Designing a minibinder against a DUF4258 domain-containing protein

A valine on a strand of the target sits at the center of this site, with acidic loops to one side and a helix bearing histidine and arginines to the other. The target is a DUF4258 domain-containing protein from Maricaulaceae, and the binder is a helical minibinder of 93 residues. All structures and effects on binding described here are computed, not measured.

Target sequence: MKLRLTAHAAERIGARGISTDQIKAALTDPDWTTPDPEDPVLVRYYKAMPVPDGRVLRVVARRESGEHAIVTAFFDRGARRGRSE

Starting binder: QNLKNISEEEFKKLHDKFRKEILPLVIAEYEKNGGNMDDLGISSVIKDVIEERPDIKELLAVRKAAGKPVQFIQEVKADFLKFVKEREAEAAQ

Predicted starting complex, target first:
Amino acid sequence: MKLRLTAHAAERIGARGISTDQIKAALTDPDWTTPDPEDPVLVRYYKAMPVPDGRVLRVVARRESGEHAIVTAFFDRGARRGRSE
Amino acid sequence: QNLKNISEEEFKKLHDKFRKEILPLVIAEYEKNGGNMDDLGISSVIKDVIEERPDIKELLAVRKAAGKPVQFIQEVKADFLKFVKEREAEAAQ
């Protein structure tokens, strides 16, 4: 799995304590996905992370041939499986 | 401040204000990257700023709930592209 991150995205994701492995886990085995409501070429990938505390990670990415271009990622306190966010 | 019954004039004033506040942040990131930032990078900066600004999020949510067009990201990108074009024109002098 190839990831492409801008310098900005990499910096902000790192500041949020989110690892590349967590991003890859959300992209390869998401608990659910939705289209991005602001840009339909983007997808929101959601995965509950058992470490540190079961919080749900949202990764926003554009799917490209052979890779994912990462727009942003953060822990989404309001996300629940089966709910629109 | 209650945005639920915002007039078109008040919406435009706030929308323009927020665009002016965000544009310098996009430009700063562009310069930090040596002028090498594509459309995806611009989107990333704008989305991160909006995520940290509840006032912008609320304005856009109210507009969307009213069934009216929401073009904030596209308009900030247009502002940024105008900045890039002006800088290129100055460099050609």
């Amino acid at each position: 799995m190839k990831l492409r991150l801008t310098a900005h995205a990499a910096e902000r994701i790192g500041a949020r304590g989110i690892s590349t492995d967590q991003i890859k886990a959300a992209l390869t085995d998401p608990d659910w996905t939705t289209p991005d409501p602001e840009d339909p070429v983007l997808v929101r990938y959601y995965k509950a992370m058992p470490v540190p505390d079961g919080r749900v990670l949202r990764v926003v990415a554009r799917r490209e041939s052979g890779e994912h271009a990462i727009v942003t990622a953060f822990f989404d306190r309001g996300a629940r499986r089966g709910r629109s966010e | 401040q209650n945005l639920k019954n915002i007039s078109e004039e008040e919406f435009k004033k706030l929308h323009d204000k927020f665009r002016k506040e965000i544009l310098p942040l996009v430009i700063a990131e562009y310069e930090k990257n040596g002028g090498n930032m594509d459309d995806l990078g611009i989107s990333s900066v704008i989305k991160d700023v909006i995520e940290e600004r509840p006032d912008i999020k609320e304005l856009l949510a109210v507009r969307k709930a009213a069934g009216k067009p929401v073009q904030f990201i596209q308009e900030v990108k247009a502002d940024f592209l105008k900045f890039v074009k002006e800088r290129e024109a100055e460099a050609a002098q």

That valine is the target's V71, and the binder's second helix lies across it. Each mutant is compared with the incumbent, the best design so far. Mutations are always in the binder, and the residues they contact are the target's.

The first mutant is D38→I/L40→M. D38 forms a salt bridge with the target's R4, and L40 rests on A69 and V71. The pair comes out behind in the prediction and yields no reliable pose. Losing the charge or reshaping the hydrophobic contact could each be responsible.

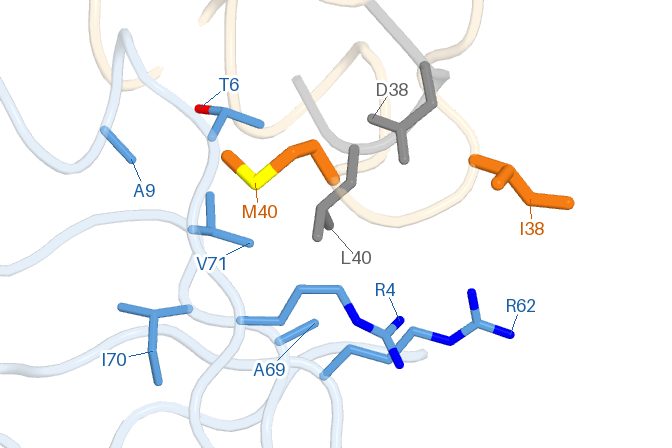
D38→I/L40→M near target R4, A69 and V71, with old side chains in gray, new ones in orange and target residues in blue. Dashes in these pictures mark polar contacts in a single prediction; the text follows the consensus of the predictions, so the two can differ.

L40→F puts an aromatic ring in place of the leucine on A69 and V71. Predicted binding is about the same, and the leucine stays. The mutant's pose is uncertain, so this says little about whether the ring fits.

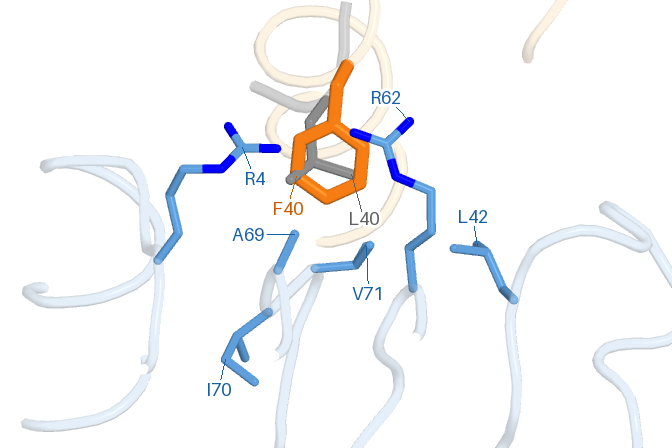
L40→F with target R4, A69 and V71.

K47→Y replaces a second-helix lysine that pairs with the target's D36 and E38 and lies against V71. It is predicted to strengthen binding and becomes the incumbent. The tyrosine hydrogen-bonds to D36 and packs on V60, V71 and T72, while the backbone of binder F72 and I73 gains hydrogen bonds to target E38. The ring probably covers the strand surface better than lysine does, with a hydroxyl to satisfy its polar rim.

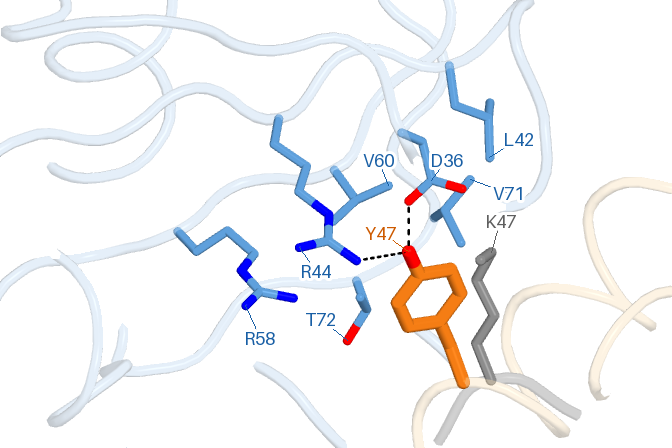
K47→Y with target D36, V60, V71 and T72.

D38→E lengthens a loop aspartate that now only grazes the target's R4. The prediction is essentially unchanged, and the mutation is not kept. Glutamate makes a salt bridge with R4 and touches T6, but an exposed ion pair may gain little over contact with water.

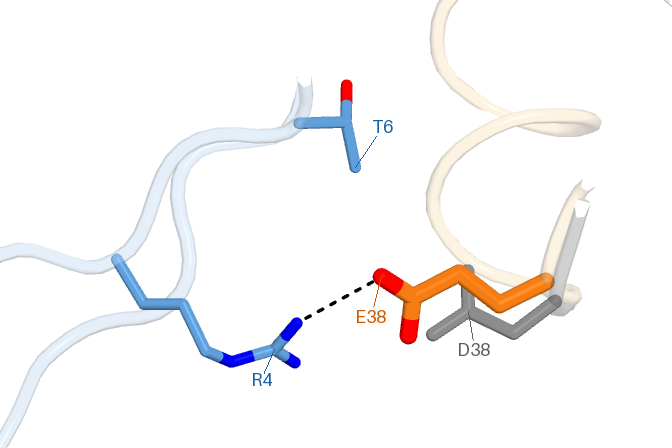
D38→E with target R4 and T6.

In K64→R/Q71→D, the third-helix lysine starts out paired with the target's E85, and the loop glutamine brushes P37 and E38. This mutant is predicted to bind better, and both mutations are carried forward. R64 packs on P37 and forms a salt bridge with E38, while D71 sits near the like-charged target D39. Elsewhere, binder D39 pairs with R62, L40 reaches R4, and N33 meets H8 as E29, V45 and D48 lose it. Arginine seems well suited to the acidic loop, though neither mutation is tested alone.

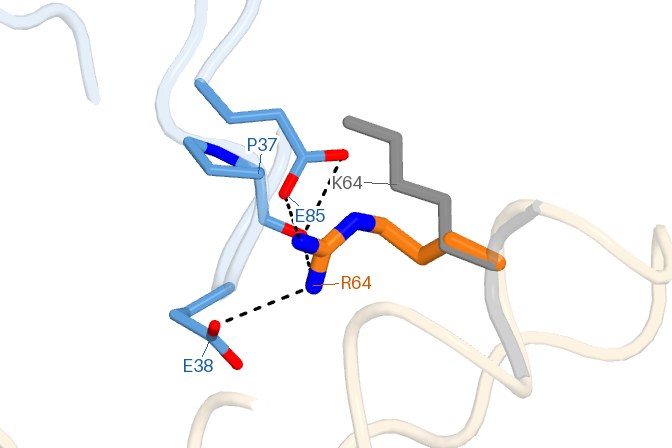
K64→R with target P37, E38 and E85, the old binder overlaid on the new pose.

G41→W/V49→L changes a second-helix glycine that scarcely reaches the target's T6 and a valine with no lasting target contact. Predicted binding is stronger, and this becomes the incumbent. W41 packs on H8, while L49 stays off the target. Binder L40 gains L5, N33 leaves H8, and D38 loses its salt bridge with R4. An indole against the histidine is a plausible source of the gain, but L49 could contribute from within the binder.

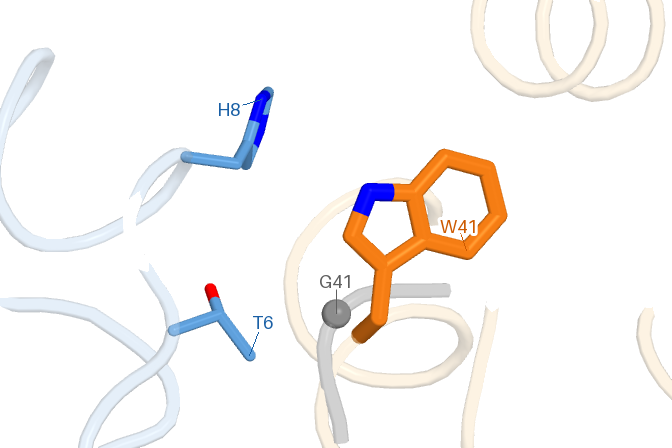
G41→W with target T6 and H8.

Next is Y47→L/L60→M. By now Y47 hydrogen-bonds to the target's D36, R44 and R58 and packs on D36, L42, V60, V71 and T72, whereas L60 has no steady partner. The mutant comes out far behind in the prediction. L47 keeps only V71, M60 touches E38, and binder L40 and D48 lose their packing on L5 and R12. The likely cause is that leucine has neither the reach nor the hydroxyl of tyrosine, although the methionine may share the blame.

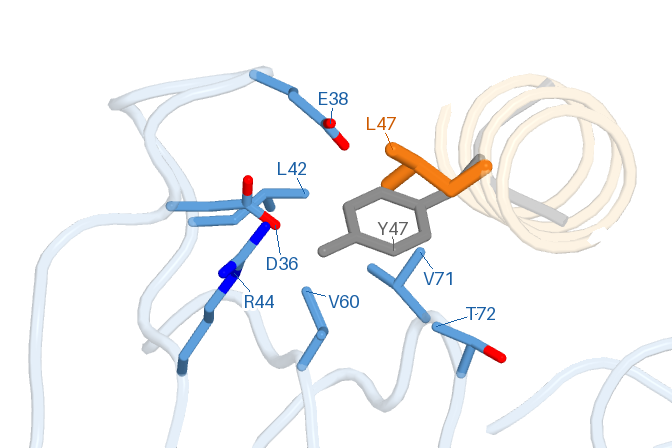
Y47→L with target D36, L42, R44, V60, V71 and T72.

P24→A/G35→N alters a first-helix proline and a loop glycine, neither in steady contact with the target. Predicted binding holds level, and the incumbent stays. The new residues make no lasting contact either, which fits the result.

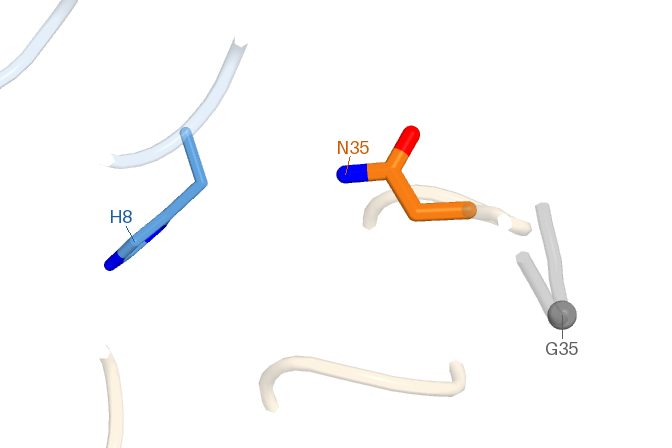
G35→N with target H8, the old binder overlaid on the new pose.

E51→P replaces a second-helix glutamate that pairs with the target's R58 and lies on F74. It is predicted to destabilize the complex severely. Proline makes neither contact, and binder L40 and I73 lose L5 and E38. Because proline lacks a backbone NH, it may distort the helix as well as remove the salt bridge.

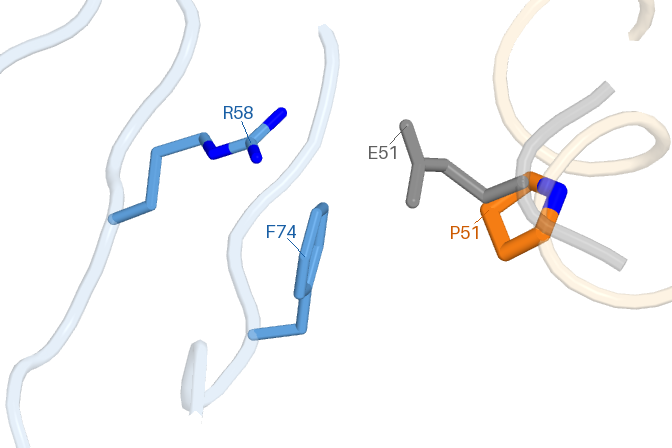
E51→P with target R58 and F74.

L40→K/R64→Q changes the leucine now nestled among the target's R4, L5, T6, A69 and V71, along with the arginine on P37. Predicted binding is much weaker, with no dependable pose. Lysine would bring a positive charge into a largely hydrophobic contact beside R4, and glutamine would remove one from beside the acidic loop. Either could be costly.

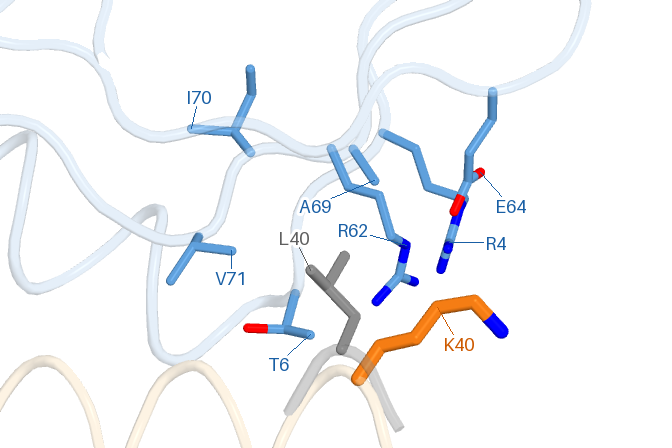
L40→K with target R4, T6, A69 and V71, the mutant overlaid on the earlier design's pose.

W41→P exchanges the tryptophan on the target's H8 for proline. It is predicted to bind far worse, and no pose can be trusted. Loss of the broad ring and a constraint on the helix backbone are both possible reasons.

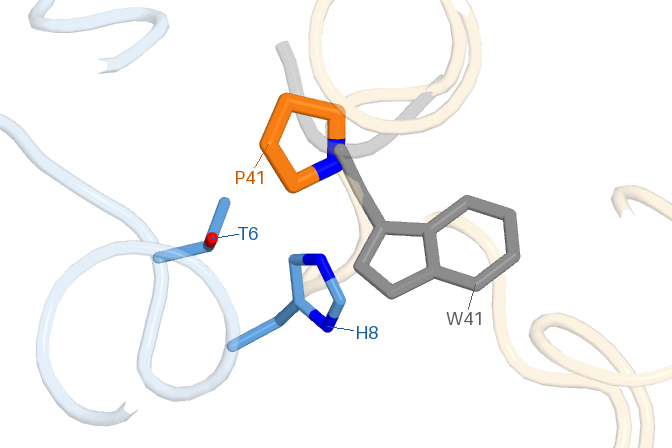
W41→P with target T6 and H8, the mutant overlaid on the earlier design's pose.

Y47→K/R64→K restores both starting lysines, replacing the tyrosine between the target's D36 and V71 and the arginine on P37. The combination is predicted to weaken binding greatly, and the model cannot place the binder with confidence. This agrees with the earlier gain from tyrosine alone, and suggests that positive charge is no substitute for these side chains' shapes.

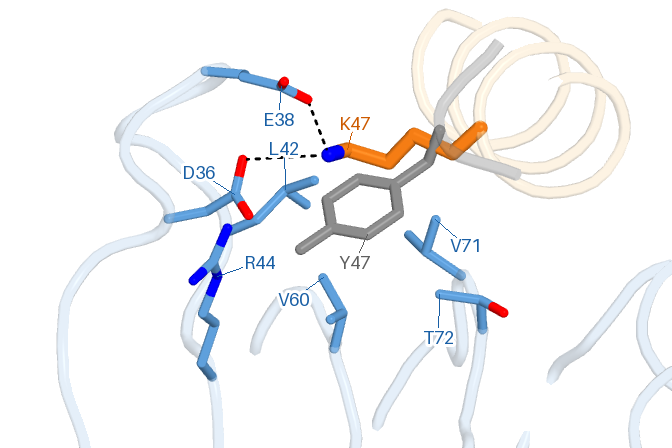
Y47→K with target D36, E38, V60 and V71.

In D48→E/D71→A, the second-helix aspartate pairs with the target's R12 and R16 and hydrogen-bonds to T72, while D71 lies near target D39. The prediction shows no real difference, so neither is adopted. E48 keeps those interactions and adds packing on T72, and A71 has no steady contact. Either acid appears to serve at 48, and removing the like charge at 71 brings no evident gain in this pairing.

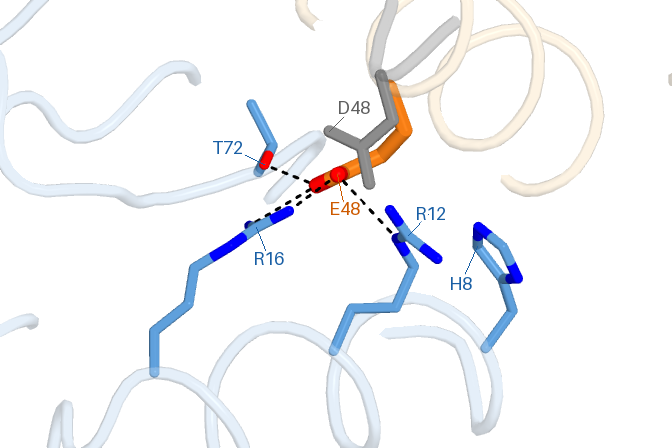
D48→E with target R12, R16 and T72.

W41→P/E52→K changes the tryptophan on the target's H8 and a glutamate that no longer holds any target residue. Predicted binding is much weaker. P41 still touches H8 and K52 makes no steady contact, but binder L40 loses R4 and L5, Y47 trades V71 for F74, and K77 approaches the like-charged R62. The helix seems to sit differently, and proline alone already carries a large predicted penalty.

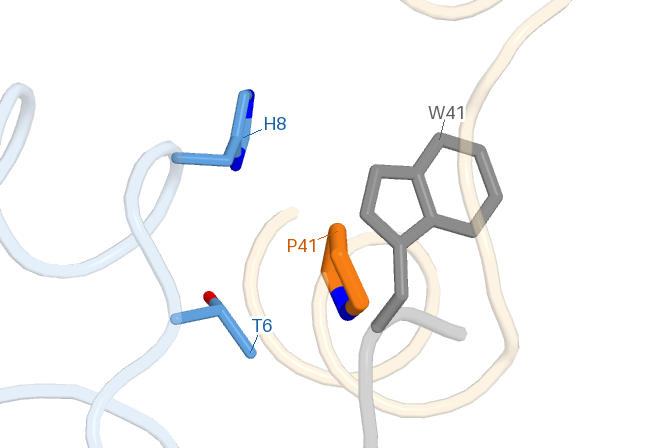
W41→P with target T6 and H8.

D38→E/L40→V changes an aspartate that skims the target's R4 and T6, and the leucine spanning R4, L5, T6, A69 and V71. The mutant is predicted to bind far worse. E38 pairs with R4, but V40 retains only A69, and binder K77 again nears R62. Since D38→E alone was neutral in an earlier incumbent, valine is the likelier cause, probably because it is too short to fill the space.

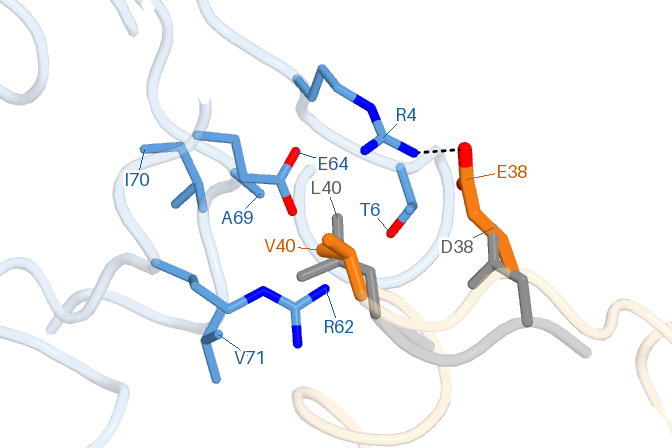
D38→E/L40→V with target R4, T6, A69 and V71.

P24→A/D71→P replaces the first-helix proline, which has no steady target contact, and the loop aspartate near target D39. It comes out ahead in the prediction and becomes the incumbent. Neither new residue holds the target, though binder S43 now packs on V71. The contacts do not clearly explain the gain. Proline may stiffen the loop while removing a like charge, or alanine may steady the helix, although it brought no gain alongside G35→N.

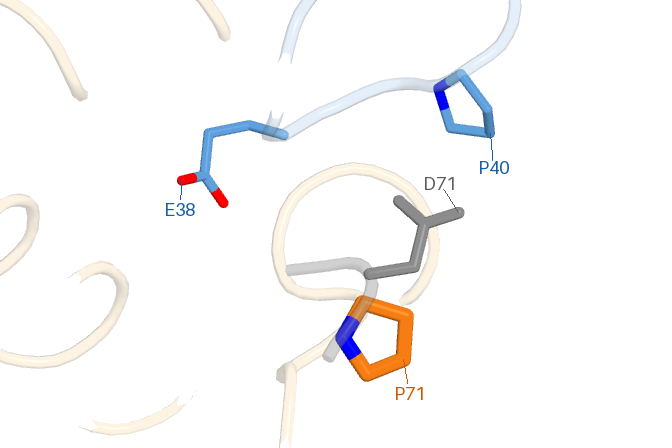
D71→P with target E38 and P40.

This is the best design overall. It carries P24→A/G41→W/K47→Y/V49→L/K64→R/Q71→P and is predicted to bind far better than the start, with a confidently modelled interface.

Final binder: QNLKNISEEEFKKLHDKFRKEILALVIAEYEKNGGNMDDLWISSVIYDLIEERPDIKELLAVRRAAGKPVPFIQEVKADFLKFVKEREAEAAQ

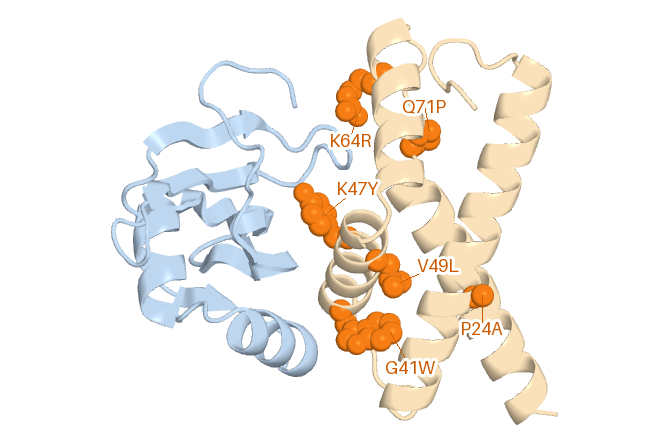
The final complex, with the target in pale blue, the binder in pale orange and side chains that differ from the start as orange spheres.

For this target, the predictions favor a helix laid across V71, with binder S44 hydrogen-bonding to that residue's backbone. Position 47 does best with tyrosine, whose ring covers the target's V60, V71 and T72 while its hydroxyl reaches the polar rim. Position 40 suits a hydrophobic side chain of leucine's length against L5, A69 and V71, and position 41 suits tryptophan against H8. Around this core, the favored design places acids at 39, 48 and 51 opposite the target's R62, R12/R16 and R58, and arginine at 64 beside P37, E38 and E85. An added salt bridge from position 38 offers little. The predictions argue against proline at 41 or 51 and, on evidence that includes paired mutations, against valine or lysine at 40 and leucine or lysine at 47.